Antibody Fv design against a non-specific lipid-transfer protein

Target, a non-specific lipid-transfer protein from Mesangiospermae: MAREKSVMCMVMVLGVASIIRGTGAAEECSTVTALVAACSSFVNYGTPDPTPGAPCCVAMTTLSNIASSTEMRQAVCRCVMDLITTYNPNATAIATLPGFCGVSLGFTIDPNTDCE

Starting Fv (heavy chain H: and light chain L:, each numbered sequentially): VH: EVQLQESGPSLVKPSQTLSLTCSVTGDSITSGFWSWIRKFPGNKLEYMGYIGGDGSTYYHPSLKSRISITRDTSKNQYYLQLNSVTTEDTATYYCARGRLYYWGQGTSVTVSS VL: DIVLTQSPATLSVTPGDSVSLSCRASQSINRNLHWYQQKSHESPRLLIKYGSTLESGIPSRFSGSGSGTDFTLSINSVETEDFGMYFCQQDNYFPLTFGGGTKLEIK

The two are predicted to dock like this:
Amino acid sequence: MAREKSVMCMVMVLGVASIIRGTGAAEECSTVTALVAACSSFVNYGTPDPTPGAPCCVAMTTLSNIASSTEMRQAVCRCVMDLITTYNPNATAIATLPGFCGVSLGFTIDPNTDCE
Amino acid sequence: EVQLQESGPSLVKPSQTLSLTCSVTGDSITSGFWSWIRKFPGNKLEYMGYIGGDGSTYYHPSLKSRISITRDTSKNQYYLQLNSVTTEDTATYYCARGRLYYWGQGTSVTVSS
Amino acid sequence: DIVLTQSPATLSVTPGDSVSLSCRASQSINRNLHWYQQKSHESPRLLIKYGSTLESGIPSRFSGSGSGTDFTLSINSVETEDFGMYFCQQDNYFPLTFGGGTKLEIK
């Protein structure tokens, strides 16, 4: 089960990248959603605090690497704002999540963020 | 164990800038988030803002025009600057880690002529 | 801003009494309400996080309940070291806000 989940995560990341190039914006957020989901306890409930090296912060590092260009940063930003609208997470938890992991996404997570 | 210690002047004149330092031991300020809070006479607490492990900042809207929170990661310190102070800024100032689970001992600052 | 209203402002009790302190939020903050104790000349000490989770090292006579807008801190059989100020704090929305406090004092 754990081995299958790890393989599915890697396959899904690679497959989503290919699909995004070929099919458009709707599938771009499935990778971002999966990566943020590694932090779901903290994002929804504010606890436990994420630590560098734990699965949550490993996923956040991956997300930061994906957001490395202006175009990809804007796409990641839109996906994160969609997550906030869809799931209504703890506002202060999701805003502080990059800082807990010591990574920068290149944008601030708050209701007034303009991704463009 | 994480420890936070505030330092800075105990007396500041009106219209000047209040500058405080929080020295952190037992953890790195390059992860987590690091806050400033103040307690006014009469026991009212106000959250002032934070600096994150990524260097991002948040400031309370009422202070946004006057406040700056910065850091020096090589010293493991973060700083509060509050410009154009008045007697209403007289308070005990605290630094705090995370979701306010760990607090410094506090430093008393009086703004007076 | 989320306003947290604590009541009563002062609570005078004899050691051994059981008490309840109230905190009300101006809108729902889910369970994102935390309780602190502050004694004279000390920094605030976290007692209860997320409405009802007891912080490690805090005596079991402290408990918390509530969600949404209505929250209660209970102290079963108050001890002399419990006298001081009690604050609630929310972190569901920025800015983080605190209640005005309840002073627990000896009768």

All structures and outcomes here came from computational prediction, not measurement, and real binding may differ.

1. The first candidate carried H:G98D in CDR-H3, where the glycine had only grazed target Phe100. Predicted affinity increased, and this became the working design. H:Asp98 packed on Phe100, despite lying near the like charge of target Asp49. Meanwhile, H:Arg99 traded its hydrogen bond to target Thr92 for a salt bridge with Asp49. The added packing and that bridge probably outweighed any repulsion.

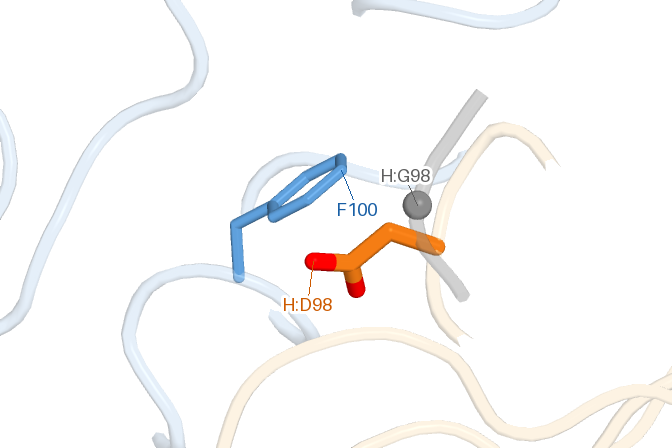
H:G98D beside target Phe100, with the old side chain in gray, the new one in orange and target residues in blue. These views use one predicted model apiece and draw its polar contacts as dashes; the text goes by what most predictions agree on, which may be fewer bonds.

2. H:D98E lengthened the acidic side chain resting on target Phe100. The candidate was predicted to bind more weakly and was set aside. H:Glu98 hardly reached Phe100, and the pose shifted. CDR-L3 gained hydrogen bonds to target Asn88, Asn90 and Ala91, but the heavy chain lost its backbone bond to Gly99 and its packing on Pro98 and Phe100. The longer acid apparently fitted this space less well.

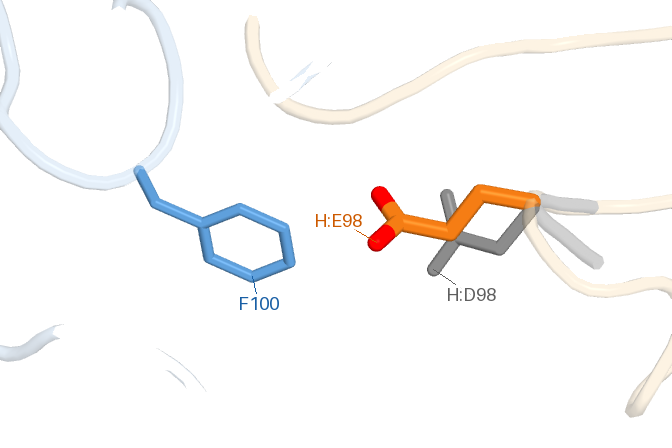
H:D98E with target Phe100, the old binder overlaid on the new pose.

3. H:G32R replaced a CDR-H1 glycine whose backbone hydrogen-bonded to that of target Gly99. The replacement was expected to hurt binding and was not kept. H:Arg32 packed on target Phe100, but the backbone bond disappeared and the Fv shifted, drawing CDR-H2 from target Pro98 and Gly99 toward Thr108. A long side chain likely prevented the close approach that glycine allowed.

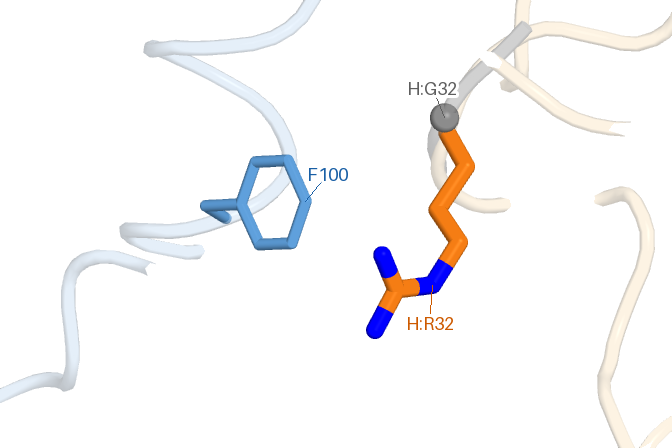
H:G32R with target Phe100, the old binder overlaid on the new pose.

4. H:R99N changed the CDR-H3 arginine that packed on target Gly46, hydrogen-bonded to its backbone and paired with Asp49. Predicted affinity decreased sharply, so the arginine stayed. H:Asn99 merely brushed target Gly46 and Thr92, and new light-chain contacts with Tyr45, Ala91 and Thr92 did not compensate. Asparagine was probably too short to engage the target loop carrying Asp49.

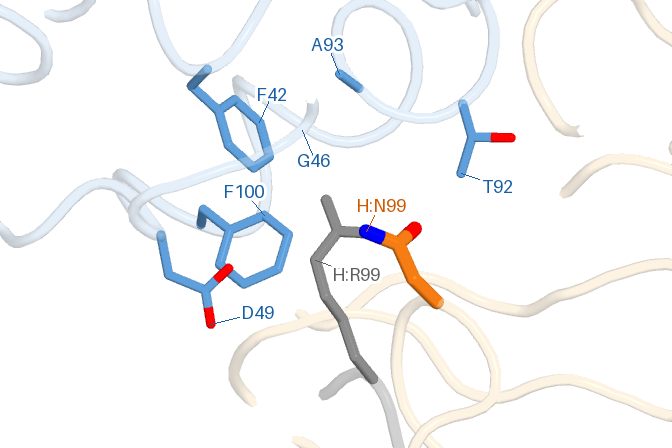
H:R99N among target Phe42, Gly46, Asp49, Thr92 and Phe100.

5. H:D98L + H:R99K altered both the aspartate on target Phe100 and the arginine holding Gly46 and Asp49. Predicted binding was about the same, and the working design stood. H:Lys99 preserved the hydrogen bond and salt bridge, while H:Leu98 packed on target Thr92. The pose shifted, costing contacts with target Pro98 and Gly99. Removing an acid near Asp49 and adding hydrophobic packing may have offset those losses.

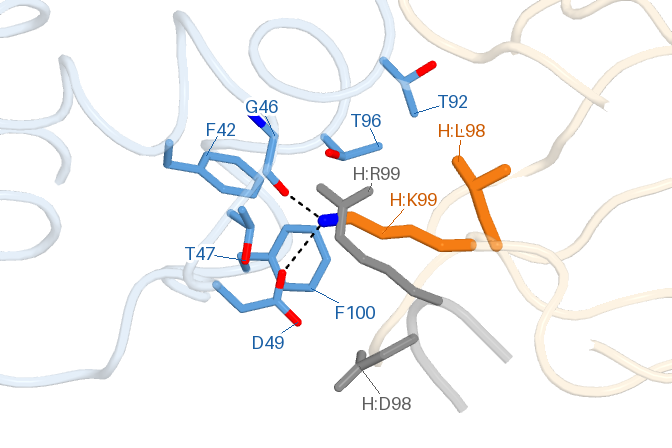
H:D98L + H:R99K with target Gly46, Asp49, Thr92 and Phe100.

6. The next candidate was H:S31F + H:D54E. The CDR-H1 serine had packed on target Pro52, and the CDR-H2 aspartate on Pro98, Gly99 and Ser104. The pair was predicted to boost binding greatly and entered the working design. H:Phe31 covered target Pro52, Cys101 and Gly102. H:Glu54 kept the earlier packing, reached Val103 and hydrogen-bonded to the Gly99 backbone. Both larger side chains plausibly filled unused space where the target helix gives way to a loop, though their separate contributions were unknown.

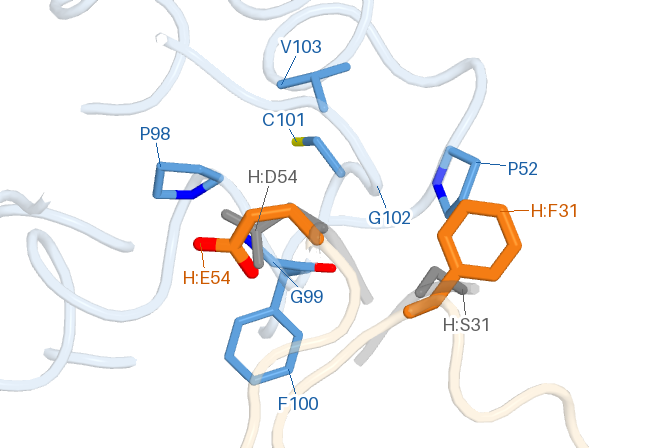
H:S31F + H:D54E with target Pro52 and the stretch from Pro98 to Val103.

7. H:R99H replaced the arginine bonded to the target Gly46 backbone and to Asp49. No appreciable change in affinity was predicted, and the replacement was not adopted. H:His99 hydrogen-bonded to Asp49 and packed on target Phe100, while L:Phe94 picked up target Ala95. A polar link to Asp49 plus ring packing seemed an adequate substitute for the arginine's contacts.

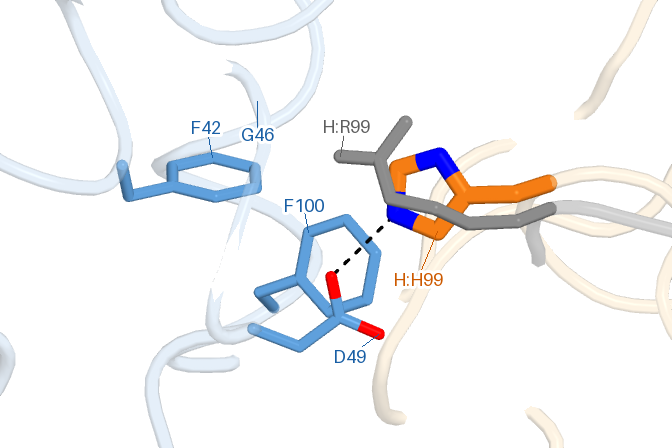
H:R99H with target Phe42, Gly46, Asp49 and Phe100.

8. L:N30Q extended a CDR-L1 asparagine that had no consistent contact with the target. Predicted affinity stayed roughly level, leaving the working design unchanged. L:Gln30 only skimmed target Asn44, so this position was probably too peripheral for such a conservative replacement to matter.

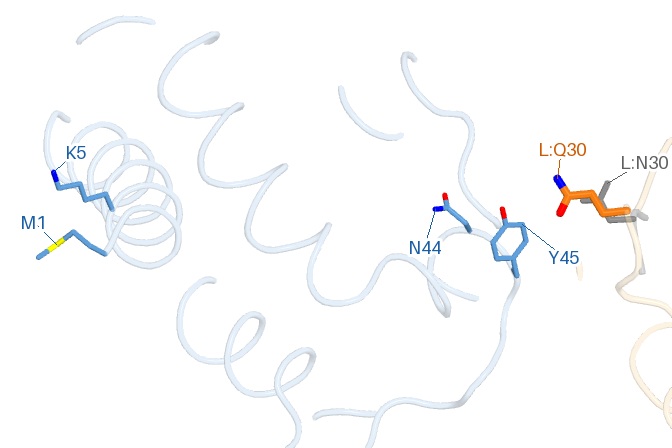
L:N30Q near target Met1, Lys5, Asn44 and Tyr45.

9. L:D91E + L:Y93F changed CDR-L3, where the aspartate's backbone hydrogen-bonded to target Thr92 and the tyrosine lightly touched Ala91 and Thr92. Together they were expected to reduce affinity, and they were dropped. L:Glu91 kept the backbone bond, and L:Phe93 made the same faint contacts as before. The contacts did not explain the decline.

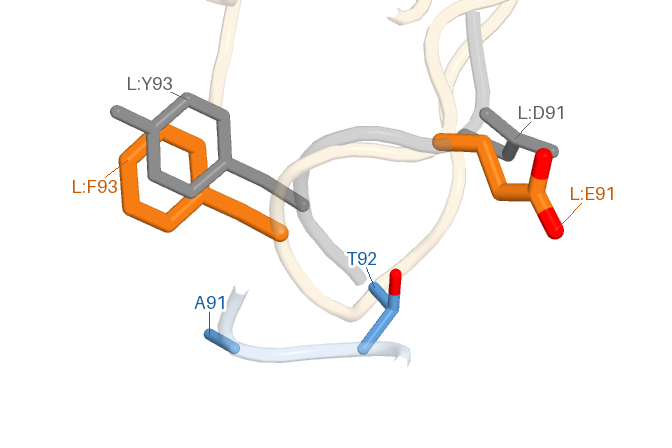
L:D91E + L:Y93F beside target Ala91 and Thr92.

10. H:F31Y + L:Y50H + L:F94D involved three aromatic residues. H:Phe31 had covered target Pro52, Cys101 and Gly102. L:Tyr50, in CDR-L2, had bonded to the Gly46 backbone and packed on Thr47, while L:Phe94, in CDR-L3, had rested on Thr92 and Thr96. The candidate was predicted to bind far more weakly and was discarded. It had no reliable pose from which to read contacts. Swapping a hydrophobic ring for a charge against the target helix was one plausible cause, but no replacement could be singled out.

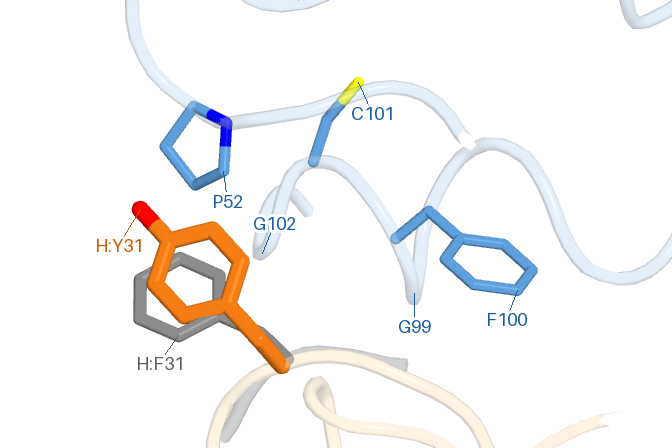
H:F31Y placed on the earlier pose, with target Pro52 and Gly99 to Gly102.

11. L:D91E was tried alone, at the residue whose backbone bonded to target Thr92. It was predicted to diminish binding and was not retained. The bond persisted, and H:Arg99 gained packing on target Phe42, so again the contacts offered no explanation. This replacement could account for the decline in candidate 9 without any help from L:Y93F.

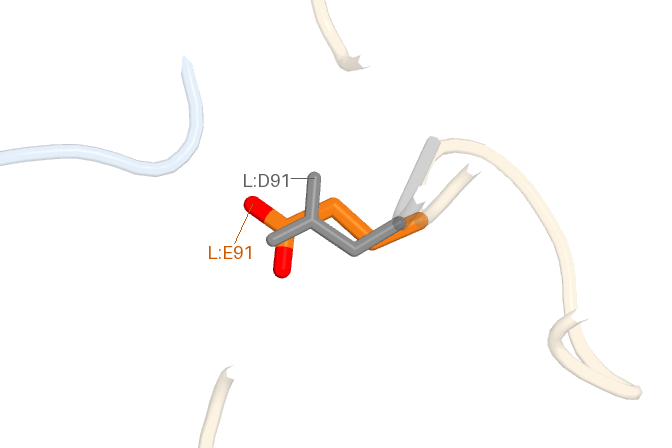
L:D91E, with no target residue near enough to be drawn.

12. H:F31W + H:G32R + L:F94A changed the ring on target Pro52, Cys101 and Gly102, the glycine bonded to Gly99, and the ring on Thr92 and Thr96. Predicted affinity decreased steeply, and none was carried forward. The model could not place this Fv with confidence. H:G32R had already been unfavorable alone, and a bulkier neighbor or the lost light-chain ring may have compounded the problem.

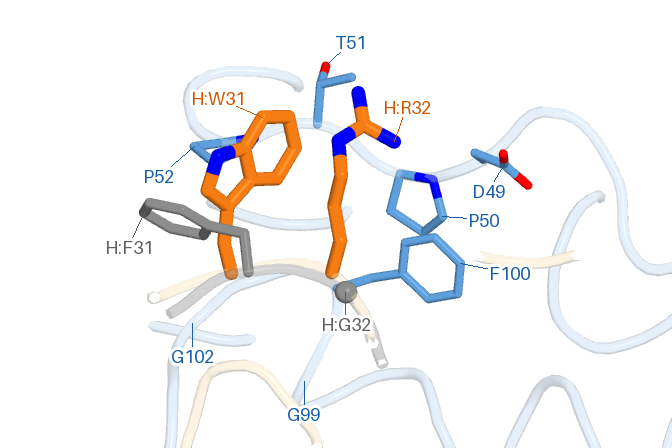
H:F31W + H:G32R near target Asp49, Pro52, Gly99, Phe100 and Gly102.

13. Next came H:F33R + H:R99H + L:D91E. The CDR-H1 phenylalanine had packed on target Thr96 and Phe100, the arginine had held Gly46 and Asp49, and the aspartate's backbone had bonded to Thr92. The combination was expected to enhance affinity and became the working design. H:Arg33 packed on Thr96, H:His99 packed on and hydrogen-bonded to Asp49, and L:Glu91 kept the backbone bond. L:Tyr93 settled onto target Ala91, while L:Asn92 lost a bond to target Asn90. Alone, H:R99H had been neutral and L:D91E unfavorable, so the gain presumably arose from H:F33R or from interplay among the replacements. The contacts did not settle which.

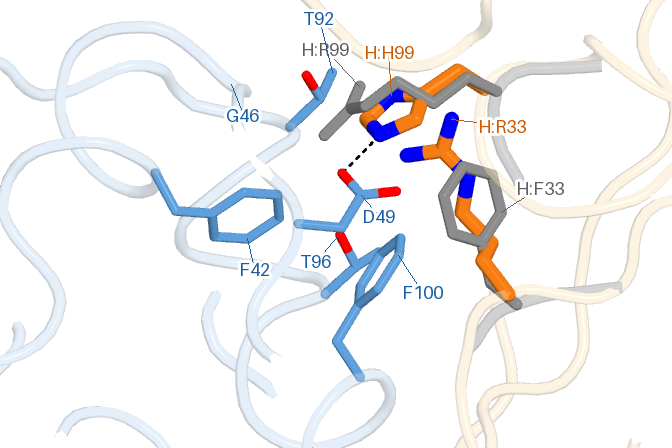
H:F33R + H:R99H with target Gly46, Asp49, Thr92, Thr96 and Phe100.

14. H:F31A + H:R33Y replaced the ring covering target Pro52, Cys101 and Gly102 and the arginine on Thr96. This candidate was predicted to bind more weakly, and the working design was retained. H:Ala31 scarcely touched target Gly99 and Phe100. H:Tyr33 packed on Thr96 and Phe100, and L:Asn92 regained its bond to target Asn90. Uncovering the patch around Pro52 was a likely cost, although losing the arginine may also have mattered.

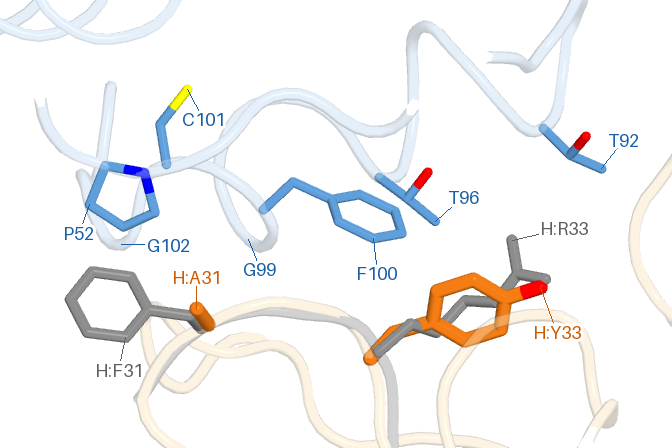
H:F31A + H:R33Y with target Pro52, Thr96 and Gly99 to Gly102.

15. H:H99F + L:E91D replaced the histidine engaging target Asp49 and restored the original aspartate at the position bonded to Thr92. The pair was expected to hurt binding badly and was rejected. No dependable binding arrangement emerged. Phenylalanine cannot donate a side-chain hydrogen bond to Asp49, which made it a natural suspect, but L:Asp91 had never been tested alongside H:Arg33 without it.

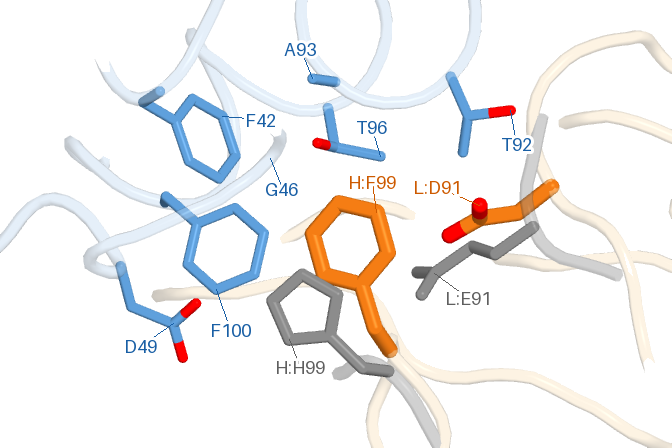
H:H99F + L:E91D with target Gly46, Asp49, Thr92, Thr96 and Phe100.

16. H:E54W + H:H99Y + L:F94E altered the glutamate lying on target Pro98, Gly99, Val103 and Ser104, the histidine at Asp49, and the phenylalanine on Thr92 and Thr96. A large decrease in affinity was predicted, and the candidate was set aside. Its pose was too uncertain to interpret. Crowding by the larger rings or an acid against the target helix could each have contributed.

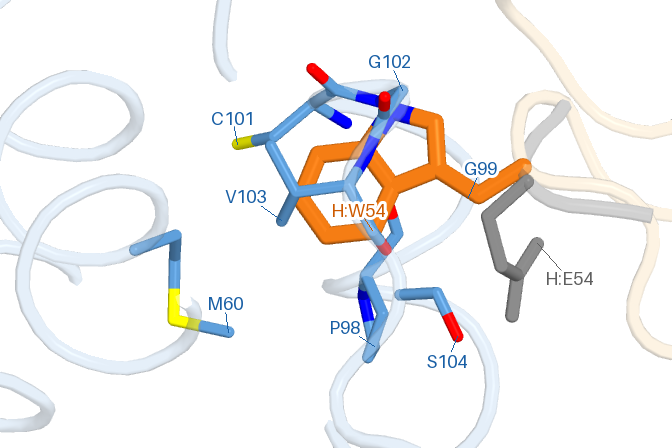
H:E54W placed on the earlier pose, with target Pro98, Gly99 and Cys101 to Ser104.

17. H:Y50L replaced the CDR-H2 tyrosine that packed on target Thr96. It was predicted to diminish binding severely, so the tyrosine remained. The model found no convincing placement for the Fv. Since leucine is also hydrophobic, the tyrosine's flat shape, reach or hydroxyl probably mattered, either against the helix or in supporting neighboring binder residues.

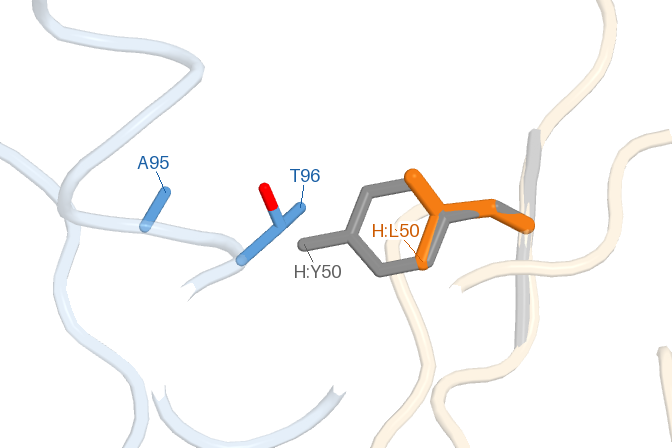
H:Y50L placed on the earlier pose, with target Ala95 and Thr96.

The best design overall was candidate 13, carrying H:S31F + H:F33R + H:D54E + H:G98D + H:R99H + L:D91E. It had a confidently modelled interface and was predicted to bind far more tightly than the starting Fv.

Final sequence: VH: EVQLQESGPSLVKPSQTLSLTCSVTGDSITFGRWSWIRKFPGNKLEYMGYIGGEGSTYYHPSLKSRISITRDTSKNQYYLQLNSVTTEDTATYYCARDHLYYWGQGTSVTVSS VL: DIVLTQSPATLSVTPGDSVSLSCRASQSINRNLHWYQQKSHESPRLLIKYGSTLESGIPSRFSGSGSGTDFTLSINSVETEDFGMYFCQQENYFPLTFGGGTKLEIK

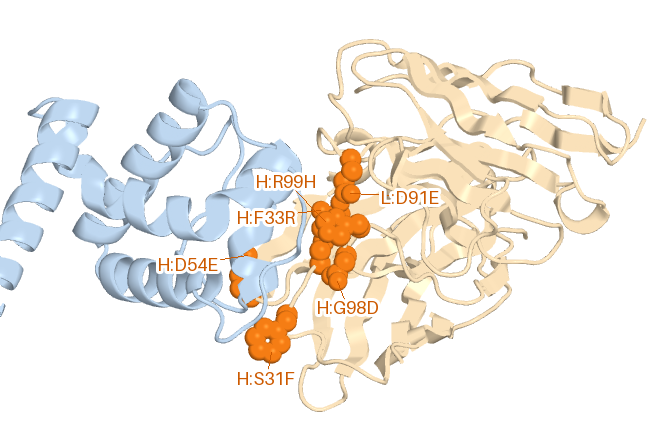
The final complex, with the target in pale blue, the binder in pale orange and side chains that differ from the start as orange spheres.

The predictions favored a binder that covered the target's helical stretch from Ala91 to Cys101 and held the nearby loops. At one end, they favored aromatic H:Phe31 over target Pro52, Cys101 and Gly102, together with the longer acid H:Glu54 along Pro98 to Ser104. Small H:Gly32 allowed a backbone bond to target Gly99. Along the helix, H:Tyr50 and H:Arg33 met Thr96, while L:Phe94 lay on Thr92 and Thr96, although the value of the latter two was never isolated. L:Asn32 and L:Tyr50 added hydrogen bonds to target Asn90 and Gly46.

In CDR-H3, the predictions preferred aspartate to glycine or glutamate at H:98, against target Phe100. At H:99 they favored a hydrogen-bond donor that fitted against target Asp49: arginine, histidine or, alongside H:Leu98, lysine. Glutamate at L:91 was favored only in combination with H:Arg33 and H:His99.

The clearest things to avoid, by these predictions, were arginine at H:32, leucine at H:50 and asparagine at H:99. Removing the ring at H:31 or L:94, or placing phenylalanine or tyrosine at H:99, also accompanied weaker predicted binding, though only in combinations that left the cause uncertain.